# An antibody interface on a RelE/ParE family toxin

The target was a RelE/ParE family toxin from a type II toxin-antitoxin system. The site comprised helical segments and neighboring strands, and the binder was an antibody Fv, a pair of heavy-chain and light-chain variable domains.

Target sequence: MSYKVEYTSKARKDLKKLPLDITQGIILSINSIKIDPYSYVKKIKGTKNHPLYTHRVGEHRVILDIEDDRLLIIST

Starting design: VH: EVQLVQSGAEVKKPGSSVKVSCKASGYTFTSYDMHWVRQAPGQGLEWIGEIDTADGTTKYNQKFKDRATLTVDKSTSTAYMELSSLRSEDTAVYYCARLPSLPDFTDDAVWGQGTLVTVSS VL: DIQMTQSPSSVSASVGDRVTITCKASQSVNNLLAWYQQKPGKSPKLLIYKLFSRQSGVPSRFSDSGSGTDFTLTISSLQPEDFATYFCQQSLSTPLTFGGGTKVEIK

In silico complex, binder last:
Amino acid sequence: MSYKVEYTSKARKDLKKLPLDITQGIILSINSIKIDPYSYVKKIKGTKNHPLYTHRVGEHRVILDIEDDRLLIIST
Amino acid sequence: EVQLVQSGAEVKKPGSSVKVSCKASGYTFTSYDMHWVRQAPGQGLEWIGEIDTADGTTKYNQKFKDRATLTVDKSTSTAYMELSSLRSEDTAVYYCARLPSLPDFTDDAVWGQGTLVTVSS
Amino acid sequence: DIQMTQSPSSVSASVGDRVTITCKASQSVNNLLAWYQQKPGKSPKLLIYKLFSRQSGVPSRFSDSGSGTDFTLTISSLQPEDFATYFCQQSLSTPLTFGGGTKVEIK
């Protein structure tokens, strides 16, 4: 069972500013990892109270939160 | 459980305006753009525009930019489409919809039930 | 604007037939194409968003193929409930544009 992908308002604004090919690449990469995101992300150092993760897509880094069955994209 | 419920049918005279409402439920209203699409009788679908429900930023099909106004009320999770200077060729079913459009991903596209607007003398 | 050209405009077919509907974009839309089913008096229903796959609850007889500018929706074995009009939609850029539709009529 894969995670449900959601995008925050900030993530949506970030994506709207990017060139189309970059935005599509990020979107497809997130969709591809949603089956097993922990295999593809790194934990952000220093996030003590609420662990956040990063996923690299080319020269871009996606900040995300992983809870239960939800993959929340916070920023790019 | 995700629903878009639109206001009822309207009969309008040429030159007047119509404002159609679209109340969203079952999802986070500000996490997706809202789109408006119309379908004239026996015709295809025509995109009117979109509104970023979080900050109110709009994009319009150039055909409608001088006559269409999209707004939202975040406190009631409701989107609005106003079309002014109505003509008989504006007779159509008007839909609000959550559509596949970058950057919005959806497991589902969601459409309102449609609002028939009839413009006649 | 990206024009979406859909063919045929209508098709008459029997239950069990394979039905193929094509959609051509005036420029590449990559995989940012959606297929909808619309029954009379109803709003469109998303069948497939090519970027991801067939939507939850959509029968496996619906499939799509192609990429870039040329796309095909296939109904592998037509059922009575598939009597409807089908539309493609590009989701690459605004204005969002739709194909003219294909009315599937059962003989």

All structures and binding effects were computed, and none was checked by experiment. Numbering is sequential along each chain. Each design was made from, and compared with, the best so far, called the reference.

## CDR-H1 and the light-chain edge

The first design changed heavy-chain Asp33 to Glu and light-chain Leu92 to Ile. Asp33 had formed salt bridges with target Arg12 and Lys16, while Leu92 had rested against target Leu20. Predicted affinity was about the same, so the start remained the reference. Glu33 kept only the Lys16 bridge, Ile92 had no lasting contact, and some packing elsewhere disappeared. The contacts did not explain why these losses cost so little.

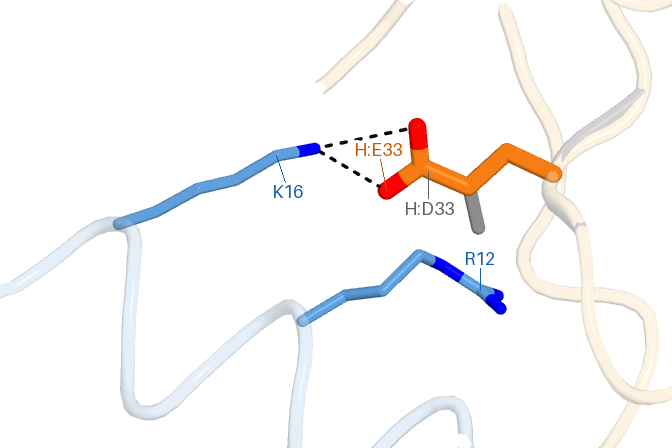
Heavy-chain Asp33 to Glu near target Arg12 and Lys16, with the old binder overlaid on the new pose (old side chain gray, new orange, target residues blue). Only one of the repeated predictions is pictured each time, with dashes for its possible hydrogen bonds; the text goes by what most predictions agree on, which may be fewer bonds.

Light-chain Leu32, which grazed target Leu20 and Gln24, was changed to Ala. The change was computed to be unfavorable and was dropped. No reliable pose emerged, so new contacts could not be read. Leucine's bulk may have supported the surrounding loops.

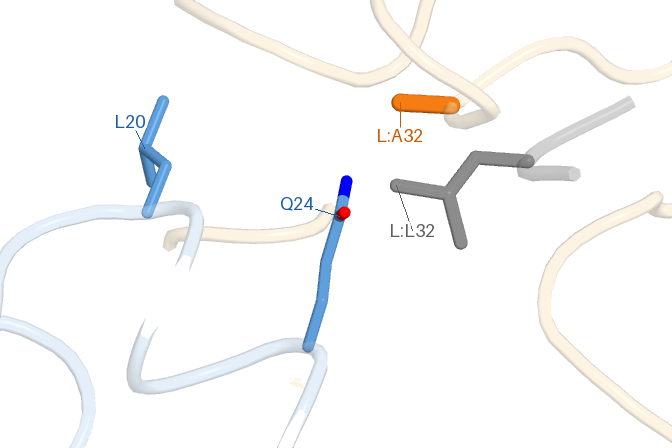
Light-chain Leu32 to Ala near target Leu20 and Gln24.

Light-chain Asn30, which brushed the same target residues, was changed to Leu. Predicted affinity decreased, and the reference stood. The antibody could not be placed with confidence. Although target Leu20 lay nearby, this position may have been better suited to a polar side chain.

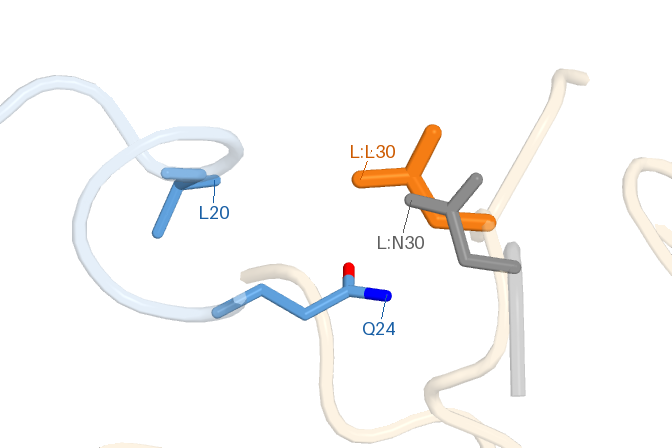
Light-chain Asn30 to Leu near target Leu20 and Gln24.

## Across the heavy-chain loops

In CDR-H2, heavy-chain Thr57, which had no consistent contact with the target, was changed to Glu. The modelled interface improved greatly, and this design became the reference. Glu57 formed a salt bridge with target Lys13, probably because it offered both the reach and the negative charge that threonine lacked.

Contacts also shifted elsewhere. Heavy-chain Thr30 gained a backbone hydrogen bond to target Arg12, and heavy-chain Glu50 and Asp108 paired with target Lys16 and Lys4, respectively. Heavy-chain Asp104 lost its bridge to Arg12. The benefit may therefore have involved a wider adjustment of the interface.

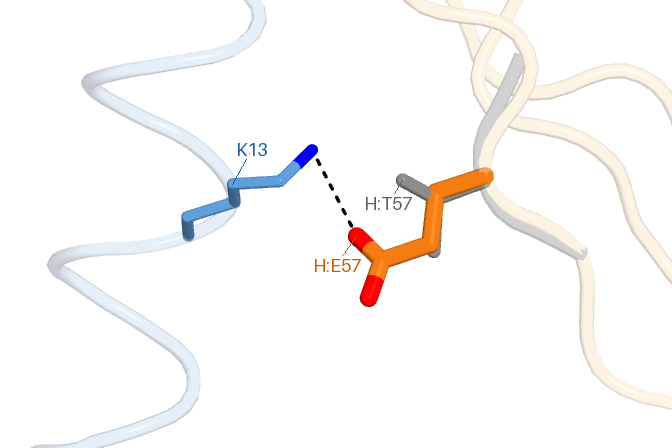
Heavy-chain Thr57 to Glu near target Lys13, with the old binder overlaid on the new pose.

Heavy-chain Tyr32, which lay against target Glu6 and hydrogen-bonded to it, was changed to Glu. This was predicted to destabilize the complex severely, so tyrosine stayed. There was no trustworthy pose to inspect, but removing an aromatic ring and putting one carboxylate beside another plausibly exchanged packing for repulsion.

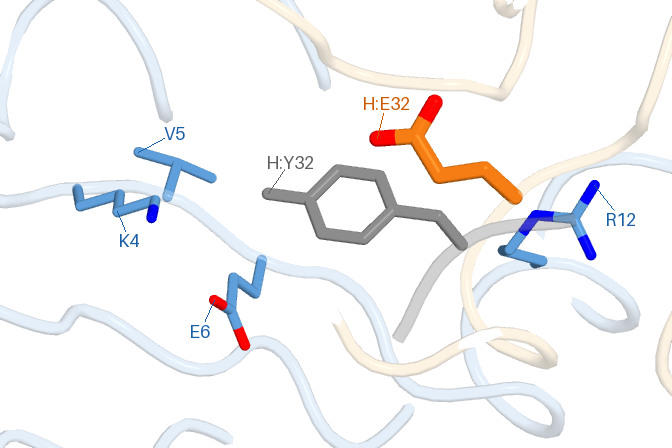
Heavy-chain Tyr32 to Glu near target Lys4, Val5, Glu6 and Arg12.

In CDR-H3, one design combined heavy-chain Leu102 to His with Asp107 to Glu. Leu102 had only skimmed target Leu20, Thr23 and Ile27, and Asp107 had no regular target partner. Predicted affinity increased, and both changes joined Glu57 in the reference.

His102 settled against target Leu20 and Thr23, while Glu107 made a hydrogen bond to target Asn31 and a salt bridge with Lys34. Heavy-chain Asp108 lost its bridge to target Lys4, and light-chain Phe52 lost its packing against target Leu28 and Asn31. The flat ring may have fitted better and the longer acid reached farther, but their contributions could not be separated.

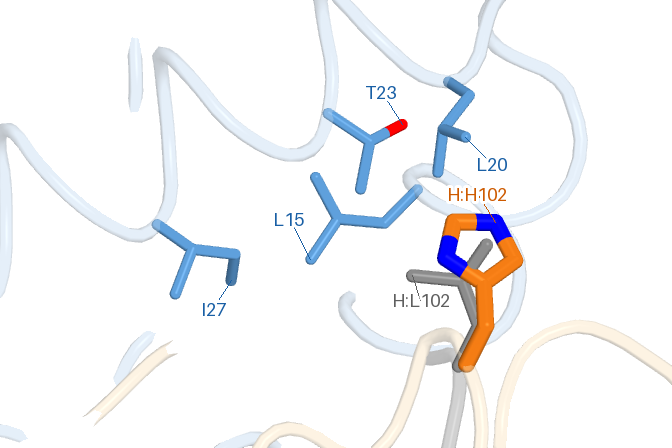
Heavy-chain Leu102 to His near target Leu15, Leu20, Thr23 and Ile27.

## Around the target's basic helix

The next design changed heavy-chain Tyr32 to Glu and Asp55 to Lys. In this reference, Tyr32 only lightly touched target Lys4, Val5, Glu6 and Arg12, whereas Asp55 formed a salt bridge with target Lys13. The pair was computed to be highly unfavorable and was discarded. No dependable pose resulted. Lys55 could have repelled Lys13, but Glu32 had already been costly alone, so the charge reversal's share was unknown.

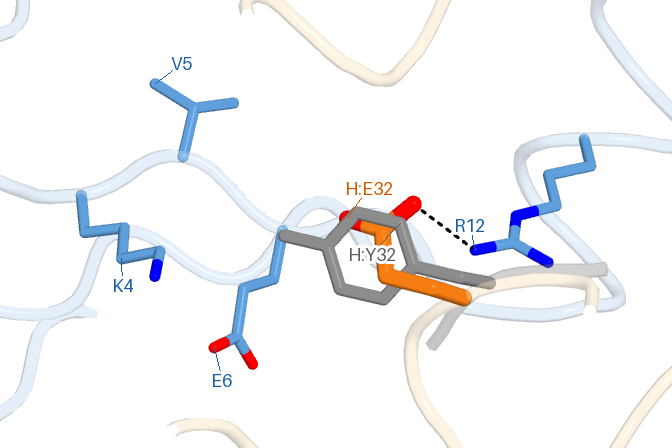
Heavy-chain Tyr32 to Glu with target Lys4, Val5, Glu6 and Arg12.

Heavy-chain Asp52 was changed to Ser. The aspartate had hydrogen-bonded to target Ser9 and formed salt bridges with Arg12 and Lys13. The modelled interface deteriorated sharply, and the reference was kept. Ser52 made no persistent contact, heavy-chain Glu57 lost target Lys13, and heavy-chain Ser31 lost target Glu6. Asp52 therefore seemed to anchor its neighbors as well as supply charge.

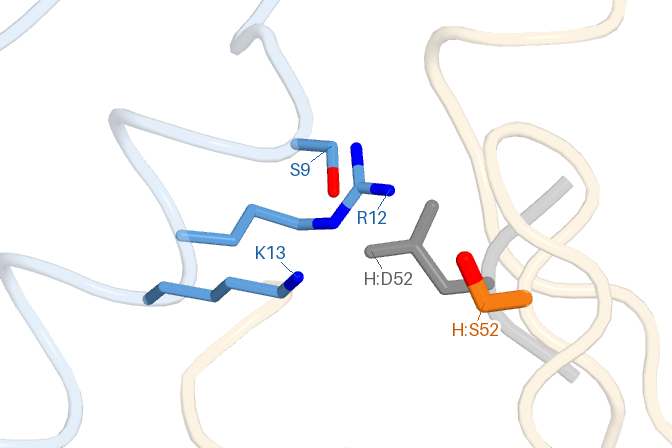
Heavy-chain Asp52 to Ser near target Ser9, Arg12 and Lys13.

Heavy-chain Tyr32 to Gln was paired with heavy-chain Pro103 to Asp. Tyr32 had made glancing contacts around target Glu6, and Pro103 had nestled against target Leu15, Lys16 and Thr23. Predicted affinity decreased steeply, and neither change was kept. The pose was too uncertain to interpret. Losing the aromatic ring, replacing a rigid nonpolar residue with a charged one, or both could have been responsible.

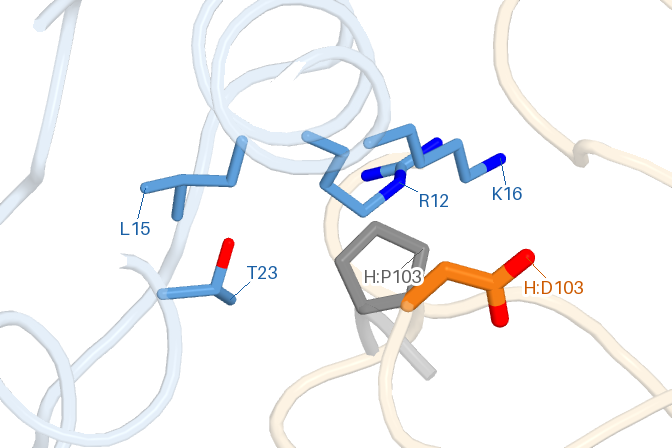
Heavy-chain Pro103 to Asp near target Arg12, Leu15, Lys16 and Thr23.

Heavy-chain Asp55, a salt-bridge partner of target Lys13, was changed to Asn. This was predicted to destabilize the complex strongly, so aspartate remained. Asn55 scarcely reached Lys13, heavy-chain Asp52 lost its own bridge to that lysine, and heavy-chain Thr30 lost its backbone bond to target Arg12. Because asparagine is similar in shape to aspartate but neutral, the result pointed to a need for negative charge.

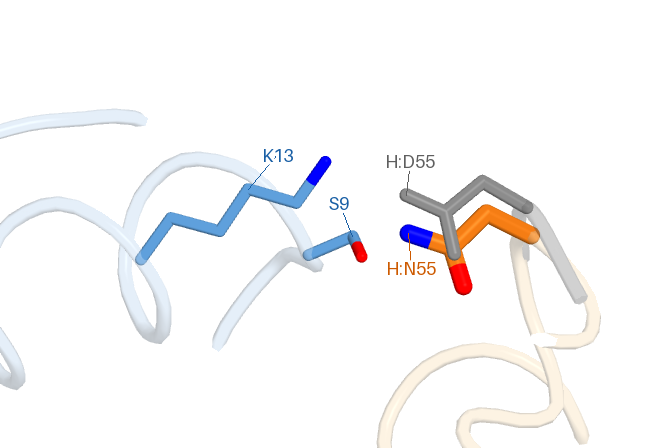
Heavy-chain Asp55 to Asn near target Ser9 and Lys13.

Another design changed heavy-chain Tyr27 to Glu and Asp52 to Glu. Tyr27 had grazed target Lys4, and Asp52 had engaged target Ser9, Arg12 and Lys13. The combination was computed to be unfavorable and was set aside. Glu27 gained packing and a salt bridge with Lys4. Glu52 kept Ser9 and Arg12 but switched from Lys13 to Lys16, and heavy-chain Glu57 also lost Lys13. The longer acid may have disturbed the network around that lysine, although neither change was tested alone.

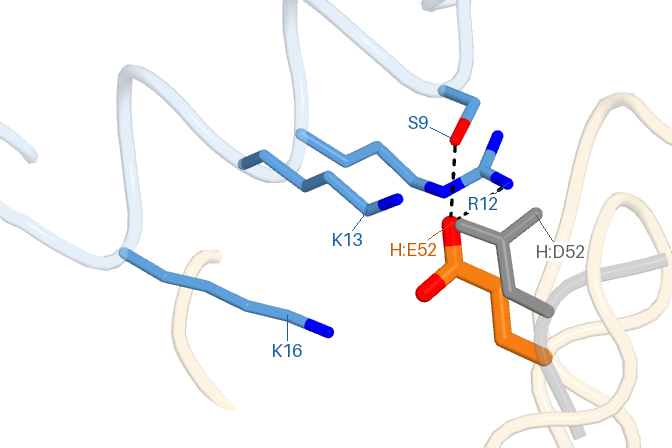
Heavy-chain Asp52 to Glu near target Ser9, Arg12, Lys13 and Lys16.

## The nonpolar face

Heavy-chain Asp104 to Lys was combined with light-chain Leu92 to Val. Asp104 no longer had a stable target contact, and Leu92 lay against target Leu20. The modelled interface deteriorated, leaving the reference unchanged. Val92 still packed against Leu20, Lys104 merely brushed target Tyr7 and Ile27, and heavy-chain Ser31 lost its hydrogen bond to target Glu6. Positive charge near target Arg12 was a possible cause, but the smaller valine could also have contributed.

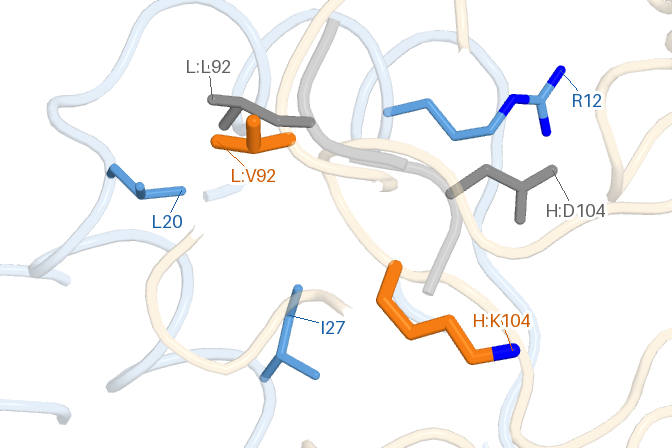
Heavy-chain Asp104 to Lys and light-chain Leu92 to Val with target Arg12, Leu20 and Ile27.

Light-chain Asn30, which by now rested on target Leu20, was changed to Ser. Predicted affinity was essentially unchanged, and asparagine was retained. Ser30 made only faint contact with target Leu20 and Gln24. Together with the earlier leucine design, this suggested that polarity mattered more here than close packing.

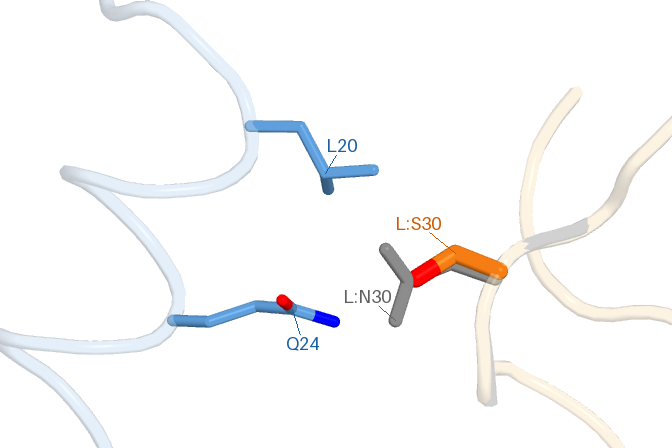
Light-chain Asn30 to Ser near target Leu20 and Gln24.

Heavy-chain Pro103, seated against target Leu15, Lys16 and Thr23, was changed to Leu. This was computed to be very unfavorable, and proline stayed. Leu103 kept contact only with Lys16, and heavy-chain Ser31 again lost its hydrogen bond to target Glu6. Since leucine is also nonpolar, proline's compact shape or its restraint on the loop backbone was probably what counted.

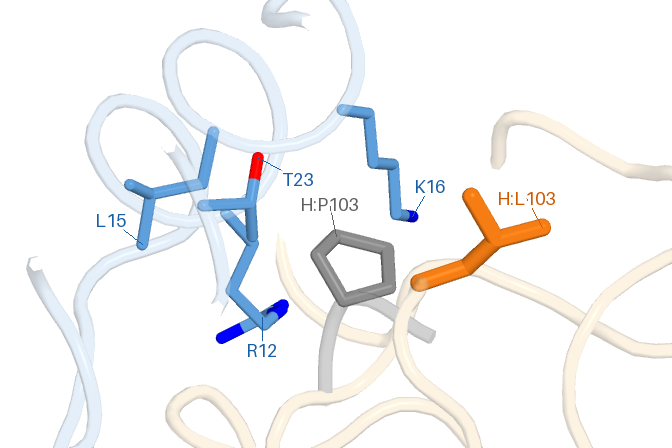
Heavy-chain Pro103 to Leu near target Arg12, Leu15, Lys16 and Thr23.

## CDR-H1 against the target strand

Heavy-chain Ser31 was changed to Asn. The serine had packed against and hydrogen-bonded to target Glu6, with a backbone hydrogen bond to target Arg12. The change was predicted to stabilize the complex and entered the reference. Heavy-chain Asn31 preserved those contacts and also reached target Tyr7.

Heavy-chain Tyr32 gained a hydrogen bond to Glu6 as heavy-chain Thr28 lost its own. Heavy-chain Asp33 now packed against target Arg12, and light-chain Phe52 against target Asn31. The larger side chain probably filled more space while retaining the ability to hydrogen-bond.

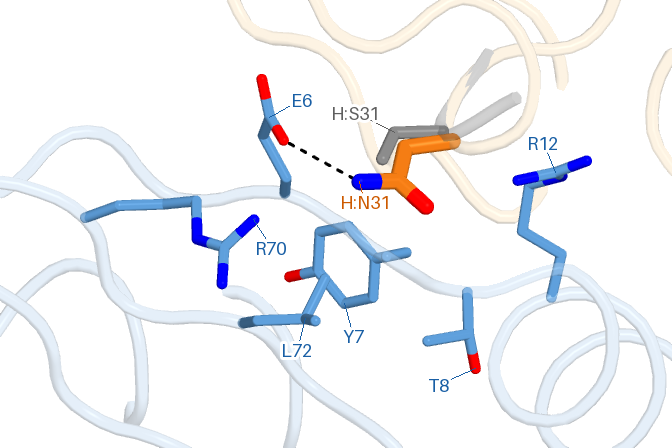
Heavy-chain Ser31 to Asn near target Glu6, Tyr7, Thr8, Arg12, Arg70 and Leu72.

## The whole interface

The best design carried heavy-chain Ser31 to Asn, Thr57 to Glu, Leu102 to His and Asp107 to Glu. Its interface was modelled with confidence and was greatly improved over the start.

Final design: VH: EVQLVQSGAEVKKPGSSVKVSCKASGYTFTNYDMHWVRQAPGQGLEWIGEIDTADGETKYNQKFKDRATLTVDKSTSTAYMELSSLRSEDTAVYYCARLPSHPDFTEDAVWGQGTLVTVSS VL: DIQMTQSPSSVSASVGDRVTITCKASQSVNNLLAWYQQKPGKSPKLLIYKLFSRQSGVPSRFSDSGSGTDFTLTISSLQPEDFATYFCQQSLSTPLTFGGGTKVEIK

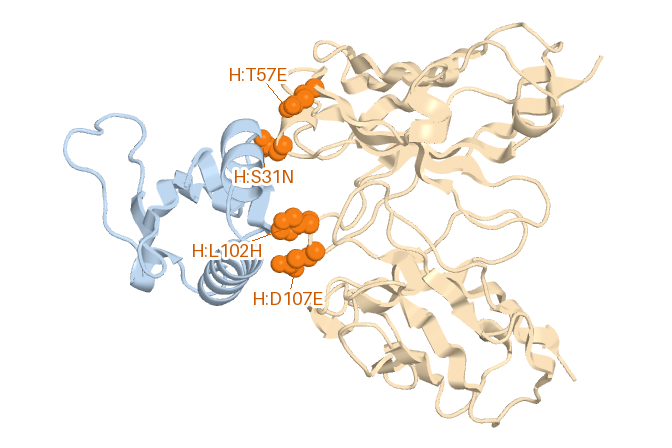
The final complex, with the target pale blue, the binder pale orange and side chains that differ from the start as orange spheres.

The predictions favored acidic side chains facing target Arg12, Lys13 and Lys16: heavy-chain Asp52, Asp55 and Glu57, with Asp or Glu at position 33. Beside target Glu6, they favored heavy-chain Asn31 and Tyr32, which were neutral and could both pack and hydrogen-bond. In CDR-H3, they preferred compact Pro103 and the pairing of His102 with Glu107. Heavy-chain Phe105 and light-chain Leu51, Phe52 and Leu92 covered target Tyr7, Leu28, Ile27 and Leu20, respectively, although none was varied alone.

The predictions argued against neutralizing heavy-chain Asp52 or Asp55, placing an acid at heavy-chain position 32, or replacing heavy-chain Pro103. On the light chain, they favored keeping the bulk of Leu32 and a small polar residue, rather than leucine, at position 30.